The target is a phosphopantetheine-binding protein from Xanthomonadaceae, or possibly one domain of it, and the binder is a 118-residue nanobody (VHH).

Target sequence: MSEDIGTIINSFIANYAGVPAESLADPDVRLDSLNIDSLGVVELLFDIEEKYAVHIDDPLQLKDLTLQELHAMVAELIERKAAEIPPAETIASAVSAGTAPAQV

Starting nanobody: QVKLEESGGGLVQAGGSLRLSCAASGRTDSISLEGWFRQTPGKERELVAAIRLRTGRKHYADSVKGRFTISRDNAKSTVYLQMNSLKPEDTAVYYCAAGPGSTRGYYWGPGTQVTVSS

Co-folded model of the target and the binder:
Amino acid sequence: MSEDIGTIINSFIANYAGVPAESLADPDVRLDSLNIDSLGVVELLFDIEEKYAVHIDDPLQLKDLTLQELHAMVAELIERKAAEIPPAETIASAVSAGTAPAQV
Amino acid sequence: QVKLEESGGGLVQAGGSLRLSCAASGRTDSISLEGWFRQTPGKERELVAAIRLRTGRKHYADSVKGRFTISRDNAKSTVYLQMNSLKPEDTAVYYCAAGPGSTRGYYWGPGTQVTVSS
């Protein structure tokens, strides 16, 4: 699955806020500036949890986030979950840790 | 359309407990999340707790974590808020809410008063 996490999250937001997805192109838009109340924000976050099988500790904190911040938080949760399941190459990563600088 | 009715409010001394109930009727098959809000005069409503009906996933405001518990009885279409270790600052009108309620937002109950005396 190669689609943009941000695009998927924005489709959930557009649905709950009742706006077209095109209106969410500005990554600095804040969730609390949209027509989506606290219950809708919690519902949005639960949809994200179920879509990506991640856990978000405090749904209410999302109200203070921009779209960019929300997308980054979800991407980190997905990446952290993947790191908890060691792939065969991750088990071997100690061999390369001292010679290959990890770039992010 | 969904109708929500709260019950269980009242007067209680600080440190005491109350259990609020929110019974849902009507087209409840579209409800995915139910929650409790509270409001004091002159302030905005604040979310207290919510429960995802399909999964049982719960959320609590920081001010009530460890003291309040939300739960649901699916057979009765009823959501409960167990409020323990009550403080005077918990005094408010408590509203039940359910959503999504179609394209126009959420359904709300009429509210029930909770008063915690010191």

The site is mostly helical. It includes the target's nonpolar Leu39, Val42, Phe46, Pro59 and Leu60, its acidic Asp37, Glu43, Asp47, Glu49, Glu50 and Asp58, and its Asn15 and Tyr16. Numbering runs sequentially along each chain, with no antibody scheme applied. All structures and effects on binding described here are inferred by computation, and none has been observed experimentally.

Every substitution is in the nanobody. Each mutant is made from and compared with the baseline, the best design so far, and its substitutions are kept only if it outperforms that baseline.

K58T, in CDR2, is predicted to leave binding about the same. Lysine and threonine both merely graze the target's Phe46, which suggests that the charge here contributes little. The mutant also loses the nanobody's Arg54 salt bridge to target Glu50 and some packing on target Ser38 and Val42, at no evident cost.

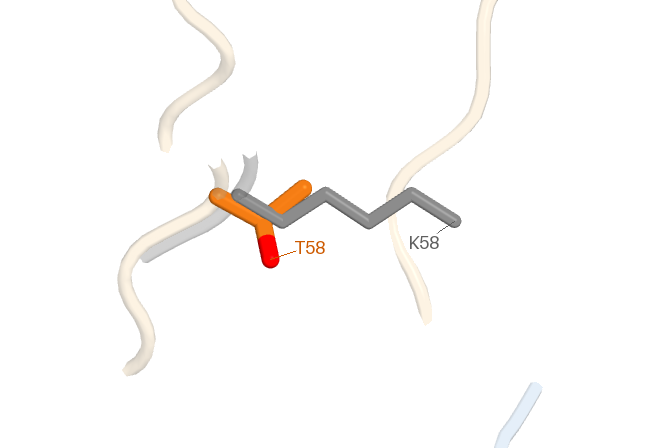
K58T, with the old binder laid onto the new pose and no target residue near enough to draw; close-ups show old side chains in gray, new ones in orange and target residues in blue. In every panel, a dashed line is a polar contact in that particular model; the text follows the consensus of the predictions, so the two can differ.

R52G+R54K, both in CDR2, underperforms in silico. In the baseline, Arg52 lies against the target's Phe46 and forms salt bridges with its Asp47 and Glu50, while Arg54 also pairs with Glu50. The mutant cannot be placed on the target with confidence. Lysine keeps a positive charge but glycine removes a whole side chain, so position 52 is the likelier cause.

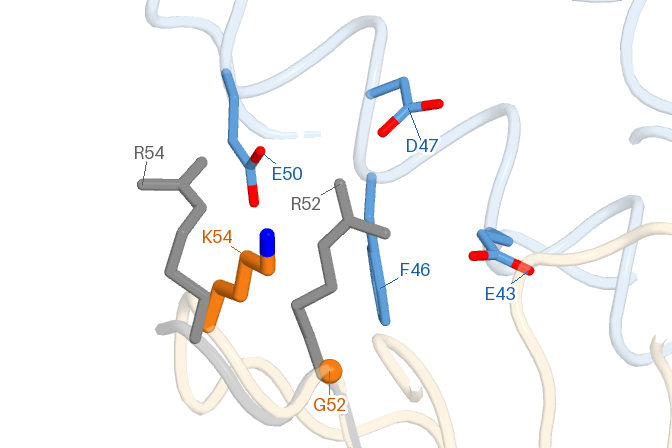
R52G+R54K laid onto the earlier design's pose, near target Glu43, Phe46, Asp47 and Glu50.

R52N+G99F is predicted to impair binding severely, and it yields no reliable pose. Asparagine is too short and lacks the charge to reproduce the Arg52 salt bridges. Phenylalanine also adds a large ring in CDR3, where Gly99 only brushed the target's Glu43. Either substitution could contribute.

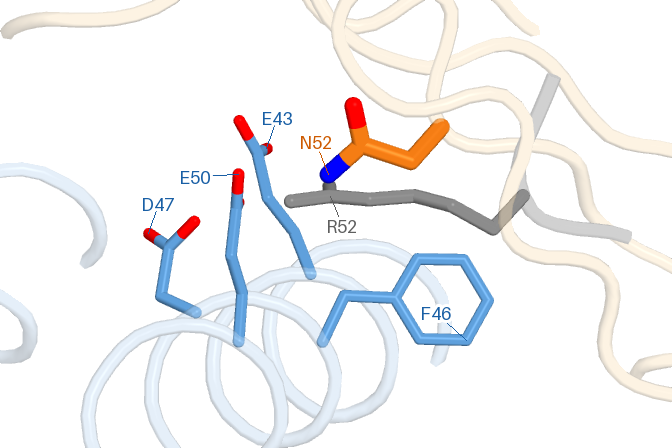
R52N beside target Glu43, Phe46, Asp47 and Glu50.

A97W, at the base of CDR3, is predicted to impair binding. Ala97 has only marginal contact with the target's Leu39, and with tryptophan the pose becomes uncertain. The indole may be too large for this space, although there are no new contacts to confirm that.

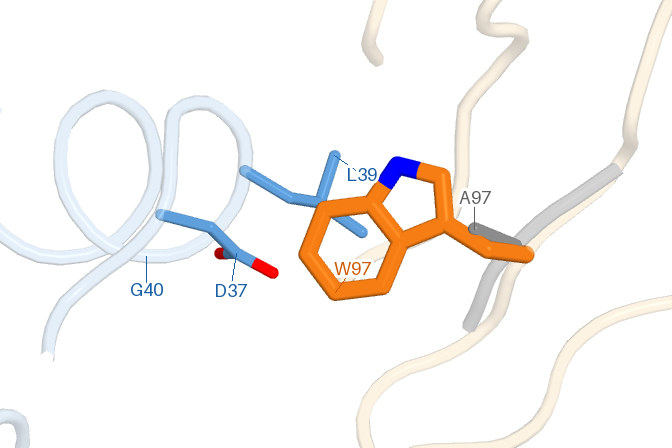
A97W laid onto the earlier design's pose, near target Asp37, Leu39 and Gly40.

K58Y+H59I, in CDR2, performs about as well as the baseline in silico. Tyr58, like the lysine, hardly reaches the target's Phe46. His59 rests on target Val42 and Pro59, and isoleucine keeps those contacts and adds Phe46, while the nanobody's Arg52 gains packing on target Glu50. An aliphatic side chain seems to suit this nonpolar patch, but the pair brings no net gain.

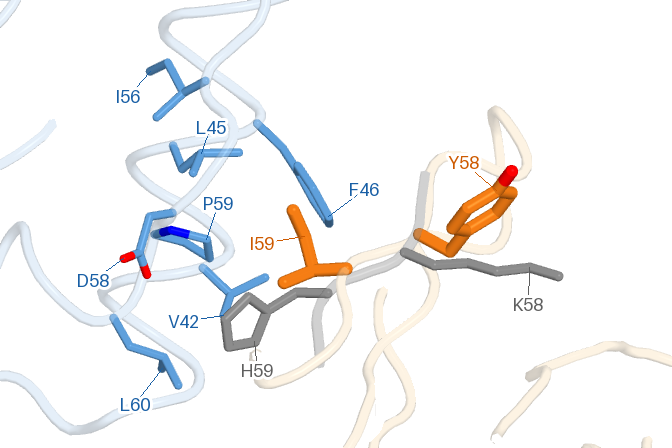
K58Y+H59I with target Val42, Leu45, Phe46, Ile56, Asp58, Pro59 and Leu60.

P100L makes little difference to predicted binding. Proline and leucine at this CDR3 position both sit at the fringe of the target's Glu43, so the added hydrophobic surface apparently finds nothing to cover.

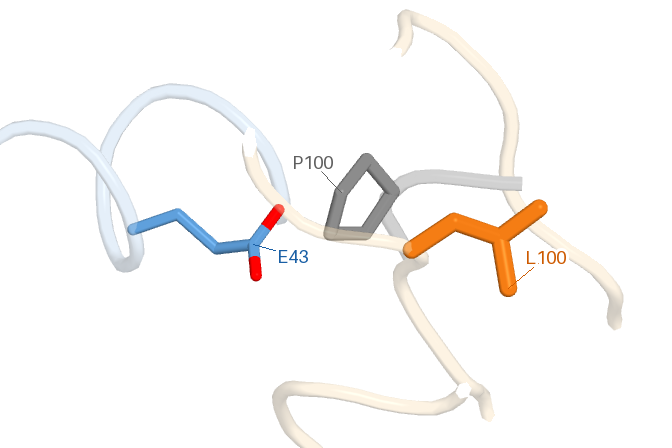
P100L next to target Glu43.

With Y106H, also in CDR3, predicted binding is essentially unchanged. Tyr106 packs against the target's Asp37 and Leu39 and hydrogen-bonds to its Gly40 backbone and Glu43. Histidine keeps only the Leu39 packing and the Glu43 bond, so a smaller polar ring seems to be enough.

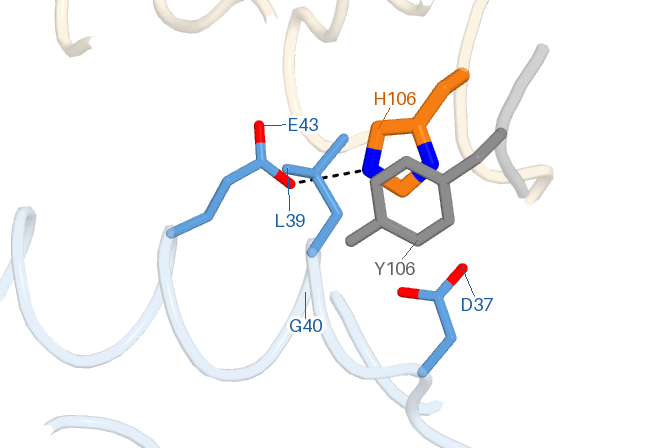
Y106H among target Asp37, Leu39, Gly40 and Glu43.

R57Y, in CDR2, underperforms in silico. Arg57 lies on the target's Phe46, forms a salt bridge with its Glu49 and hydrogen-bonds to its Ile56 backbone. Tyrosine packs on Phe46, Glu49 and Glu50 and hydrogen-bonds to Glu49, but gives up the charge pair and the backbone bond. The nanobody's Leu47 and His59 also lose contact with target Ser38 and Val42, respectively. Extra packing does not appear to replace what the guanidinium group provides.

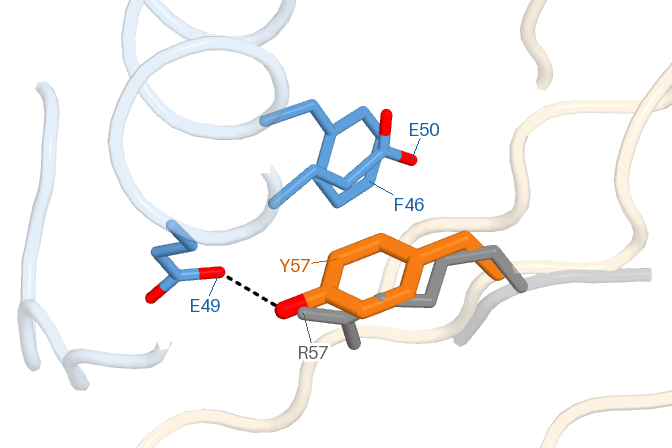
R57Y with target Phe46, Glu49 and Glu50, the old binder laid onto the new pose.

For R52S+R54I, the prediction is a large impairment of binding. No trustworthy pose emerges. Neither serine nor isoleucine can pair with the target's Asp47 or Glu50, and removing both charges plausibly explains why this mutant falls further than R52G+R54K, which keeps one.

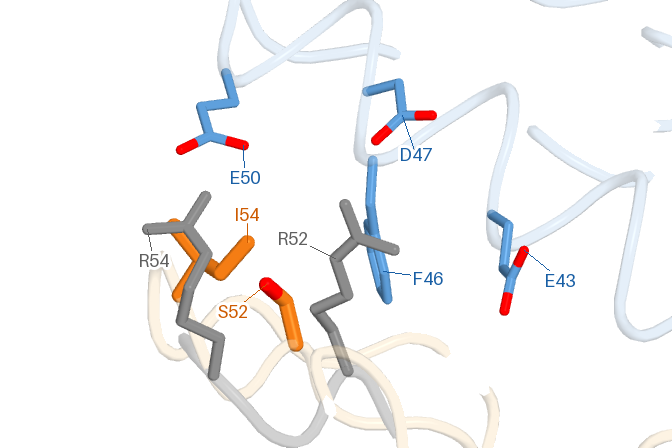
R52S+R54I facing target Glu43, Phe46, Asp47 and Glu50.

R57Y+K58V is predicted to impair binding. Tyr57 again lies on the target's Phe46 and hydrogen-bonds to Glu49 in place of the salt bridge, while Val58 makes no lasting contact. Packing on target Ser38 and Val42 is again lost. The nanobody's Arg52 gains a bond to the target's Glu43 backbone, and its Asp62 no longer sits near the like-charged target Asp58, but these shifts do not compensate. Since R57Y underperforms alone, it probably accounts for the result.

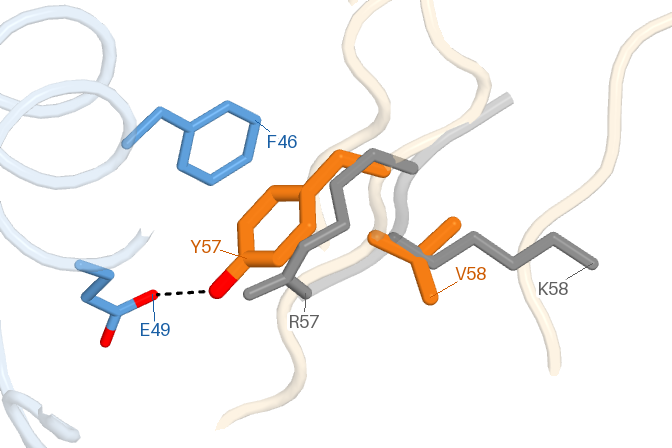
R57Y+K58V with target Phe46 and Glu49, the old binder laid onto the new pose.

R52N+G99Q underperforms by a wide margin in silico, with no dependable placement on the target. A polar residue at position 99 thus fares as poorly as an aromatic one when paired with R52N. That points to the shared loss of Arg52, though neither mutant isolates it.

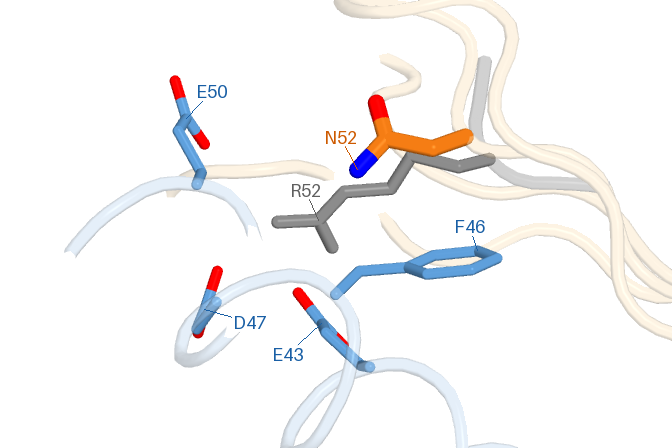
R52N near target Glu43, Phe46, Asp47 and Glu50.

L33I, in CDR1, is predicted to improve binding and becomes the baseline. Leu33 packs on the target's Leu39, Val42, Glu43 and Phe46, and isoleucine keeps all but Val42. The contacts do not explain the gain. The β-branched side chain may fit the surface better or steady the nanobody's backbone.

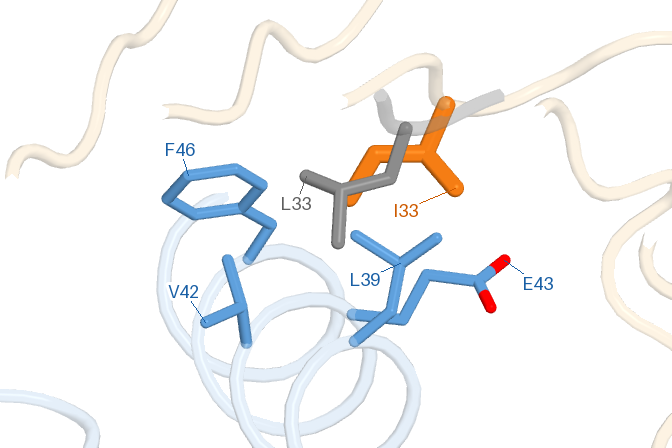
L33I against target Leu39, Val42, Glu43 and Phe46.

H59V+R104Y outperforms the L33I baseline in silico, and both substitutions are carried forward. In that baseline His59 touches the target's Val42, Pro59 and Leu60, and valine extends this to Phe46. In CDR3, Arg104 only skims the region around target Tyr16, and Tyr104 has no consistent contact in this model. The nanobody also gains packing of Leu47 on target Leu60 and of Tyr106 on target Gly40, plus a salt bridge from Lys65 to target Asp58. Valine suits the nonpolar patch, but isoleucine reached Phe46 too without a net gain, so neither substitution can take sole credit.

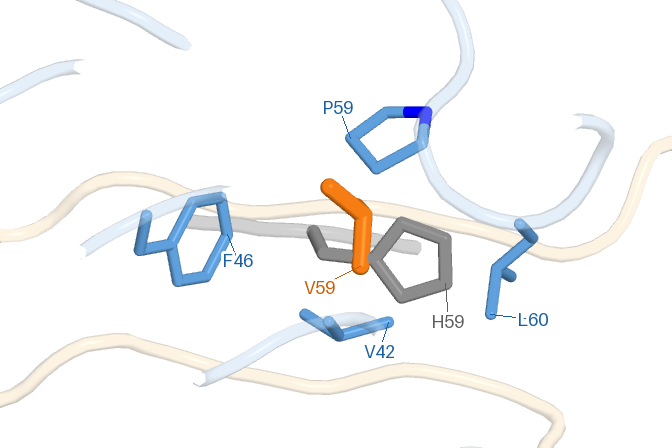
H59V among target Val42, Phe46, Pro59 and Leu60.

G99L+G101R, both in CDR3, is predicted to impair binding. Leu99 packs on the target's Tyr16 and Glu43, where glycine offered almost nothing. Arg101 finds no stable partner, even though Gly101 lay close to those same target residues, and the nanobody's Tyr106 loses its hydrogen bond to Glu43. The loop may need the flexibility of Gly101.

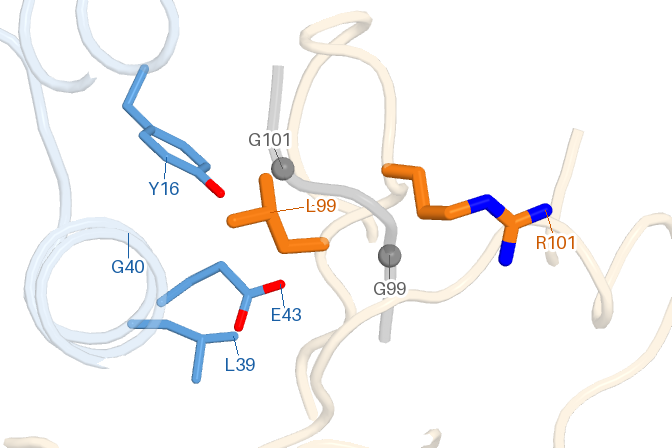
G99L+G101R near target Tyr16, Leu39, Gly40 and Glu43.

G99L+P100D outperforms in silico and is adopted as the baseline. This time Leu99 settles on the target's Tyr16 and Leu39, a good nonpolar match, while Asp100 loses proline's faint contact with Glu43. The nanobody's Ile33, Phe37 and Arg52 gain packing on target Val42, Asp37 and Glu43, respectively. Its Tyr106 gives up packing on target Gly40 and the bond to Glu43, so losing that bond is unlikely to explain the preceding result on its own. The benefit of Leu99 seems to depend on its neighbors, with Asp100 perhaps acting through loop shape.

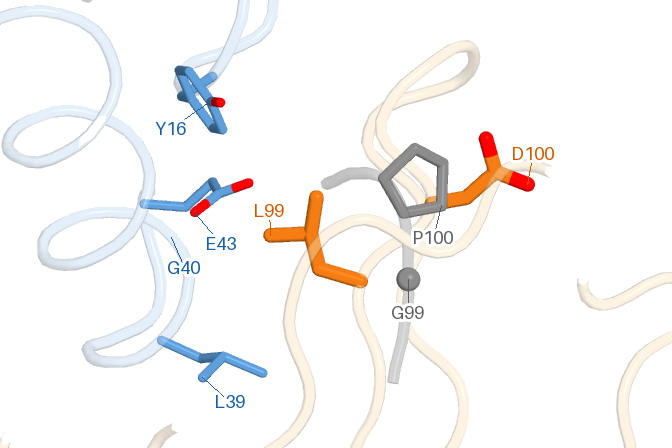
G99L+P100D near target Tyr16, Leu39, Gly40 and Glu43.

S32Y+R57S is predicted to impair binding sharply and leaves the pose unresolved. In CDR1, the small Ser32 hydrogen-bonds to the target's Glu43, and tyrosine may not fit there. Serine at position 57 is uncharged and probably too short for arginine's contacts with target Phe46, Glu49 and Ile56.

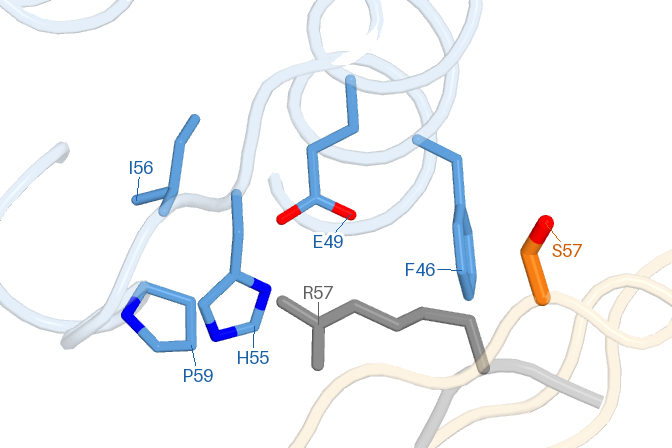
R57S with target Phe46, Glu49, His55, Ile56 and Pro59.

In silico, S32R+L99D underperforms heavily. Arg32 loses serine's hydrogen bond to the target's Glu43 and only grazes its Tyr16 and Asp47. Asp99 trades leucine's nonpolar packing for a position against Glu43, where the negative charges should repel. The packing gained by the nanobody's Ile33, Phe37 and Arg52 with G99L+P100D disappears, and a new hydrogen bond from Tyr106 to target Asp37 does not make up for it.

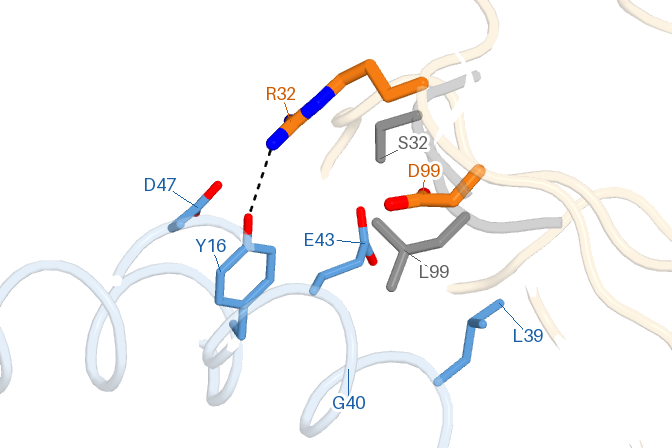
S32R+L99D with target Tyr16, Leu39, Gly40, Glu43 and Asp47.

R52M+R57M is predicted to impair binding greatly, and no convincing pose is found. In this baseline Arg52 forms salt bridges with the target's Glu43, Asp47 and Glu50, and Arg57 with its Glu49. Methionine is long and could in principle still cover target Phe46, so the result suggests that the charged ends matter for at least one of these arginines.

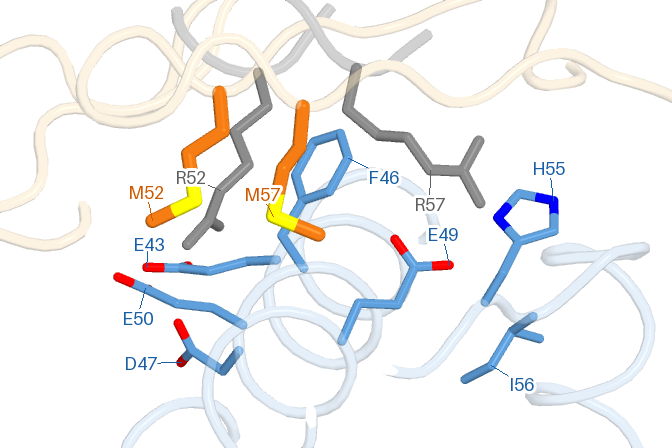
R52M+R57M facing target Glu43, Phe46, Asp47, Glu49, Glu50, His55 and Ile56.

S32P+E34F, both in CDR1, underperforms in silico. Proline touches the target's Glu43 but cannot donate serine's hydrogen bond, and Phe34 is as peripheral to target Leu39 as glutamate was. The nanobody's Leu99 shifts from target Leu39 to Glu43, its Arg52 loses packing on Glu43, and its Tyr104 loses a hydrogen bond that it makes to target Asn15 in the baseline. Either substitution could cause these shifts.

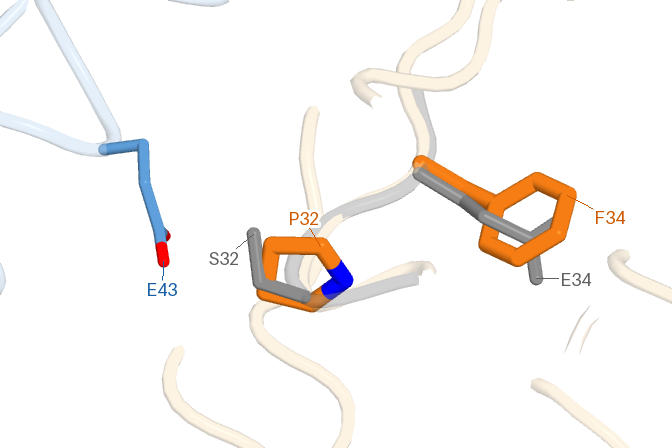
S32P+E34F next to target Glu43.

The best design overall carries L33I+H59V+G99L+P100D+R104Y. It far outperforms the starting nanobody in silico, and its interface is predicted with confidence.

Final nanobody: QVKLEESGGGLVQAGGSLRLSCAASGRTDSISIEGWFRQTPGKERELVAAIRLRTGRKVYADSVKGRFTISRDNAKSTVYLQMNSLKPEDTAVYYCAALDGSTYGYYWGPGTQVTVSS

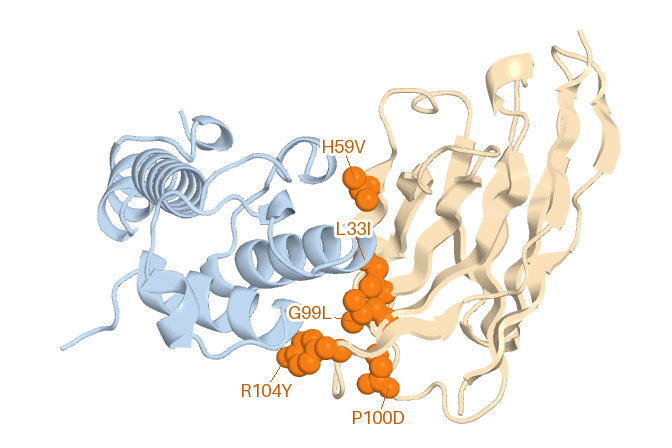
The whole final complex, with the target in pale blue, the binder in pale orange and side chains that differ from the start as orange spheres.

Against this target, the predictions favor long, positive CDR2 side chains on the acidic surface around target Phe46. The nanobody's Arg52 pairs with target Glu43, Asp47 and Glu50, and its Arg57 with target Glu49 and the Ile56 backbone. Every mutant lacking either arginine underperforms, though only position 57 is changed alone. The nanobody's Arg54 and Lys65 add salt bridges to target Glu50 and Asp58.

On the nonpolar surface, the predictions favor medium-sized aliphatic residues: Ile33 on target Leu39, Val42 and Phe46, Val59 on target Val42, Phe46, Pro59 and Leu60, and Leu99 on target Tyr16 and Leu39, the last in a loop with Asp100 and Gly101. The nanobody's framework Phe37 and Leu47 and its CDR3 Tyr106 also cover target Leu39, while Tyr104 meets target Asn15 and Tyr16. Nanobody positions 58 and 100 tolerate variety, and position 106 accepts histidine.

The predictions argue against neutral replacements for Arg52 or Arg57 and against tryptophan at position 97. More tentatively, since these come from paired substitutions, they disfavor arginine at position 101, an acid at position 99 beside target Glu43, and replacing Ser32, the small hydrogen-bond donor to that same glutamate.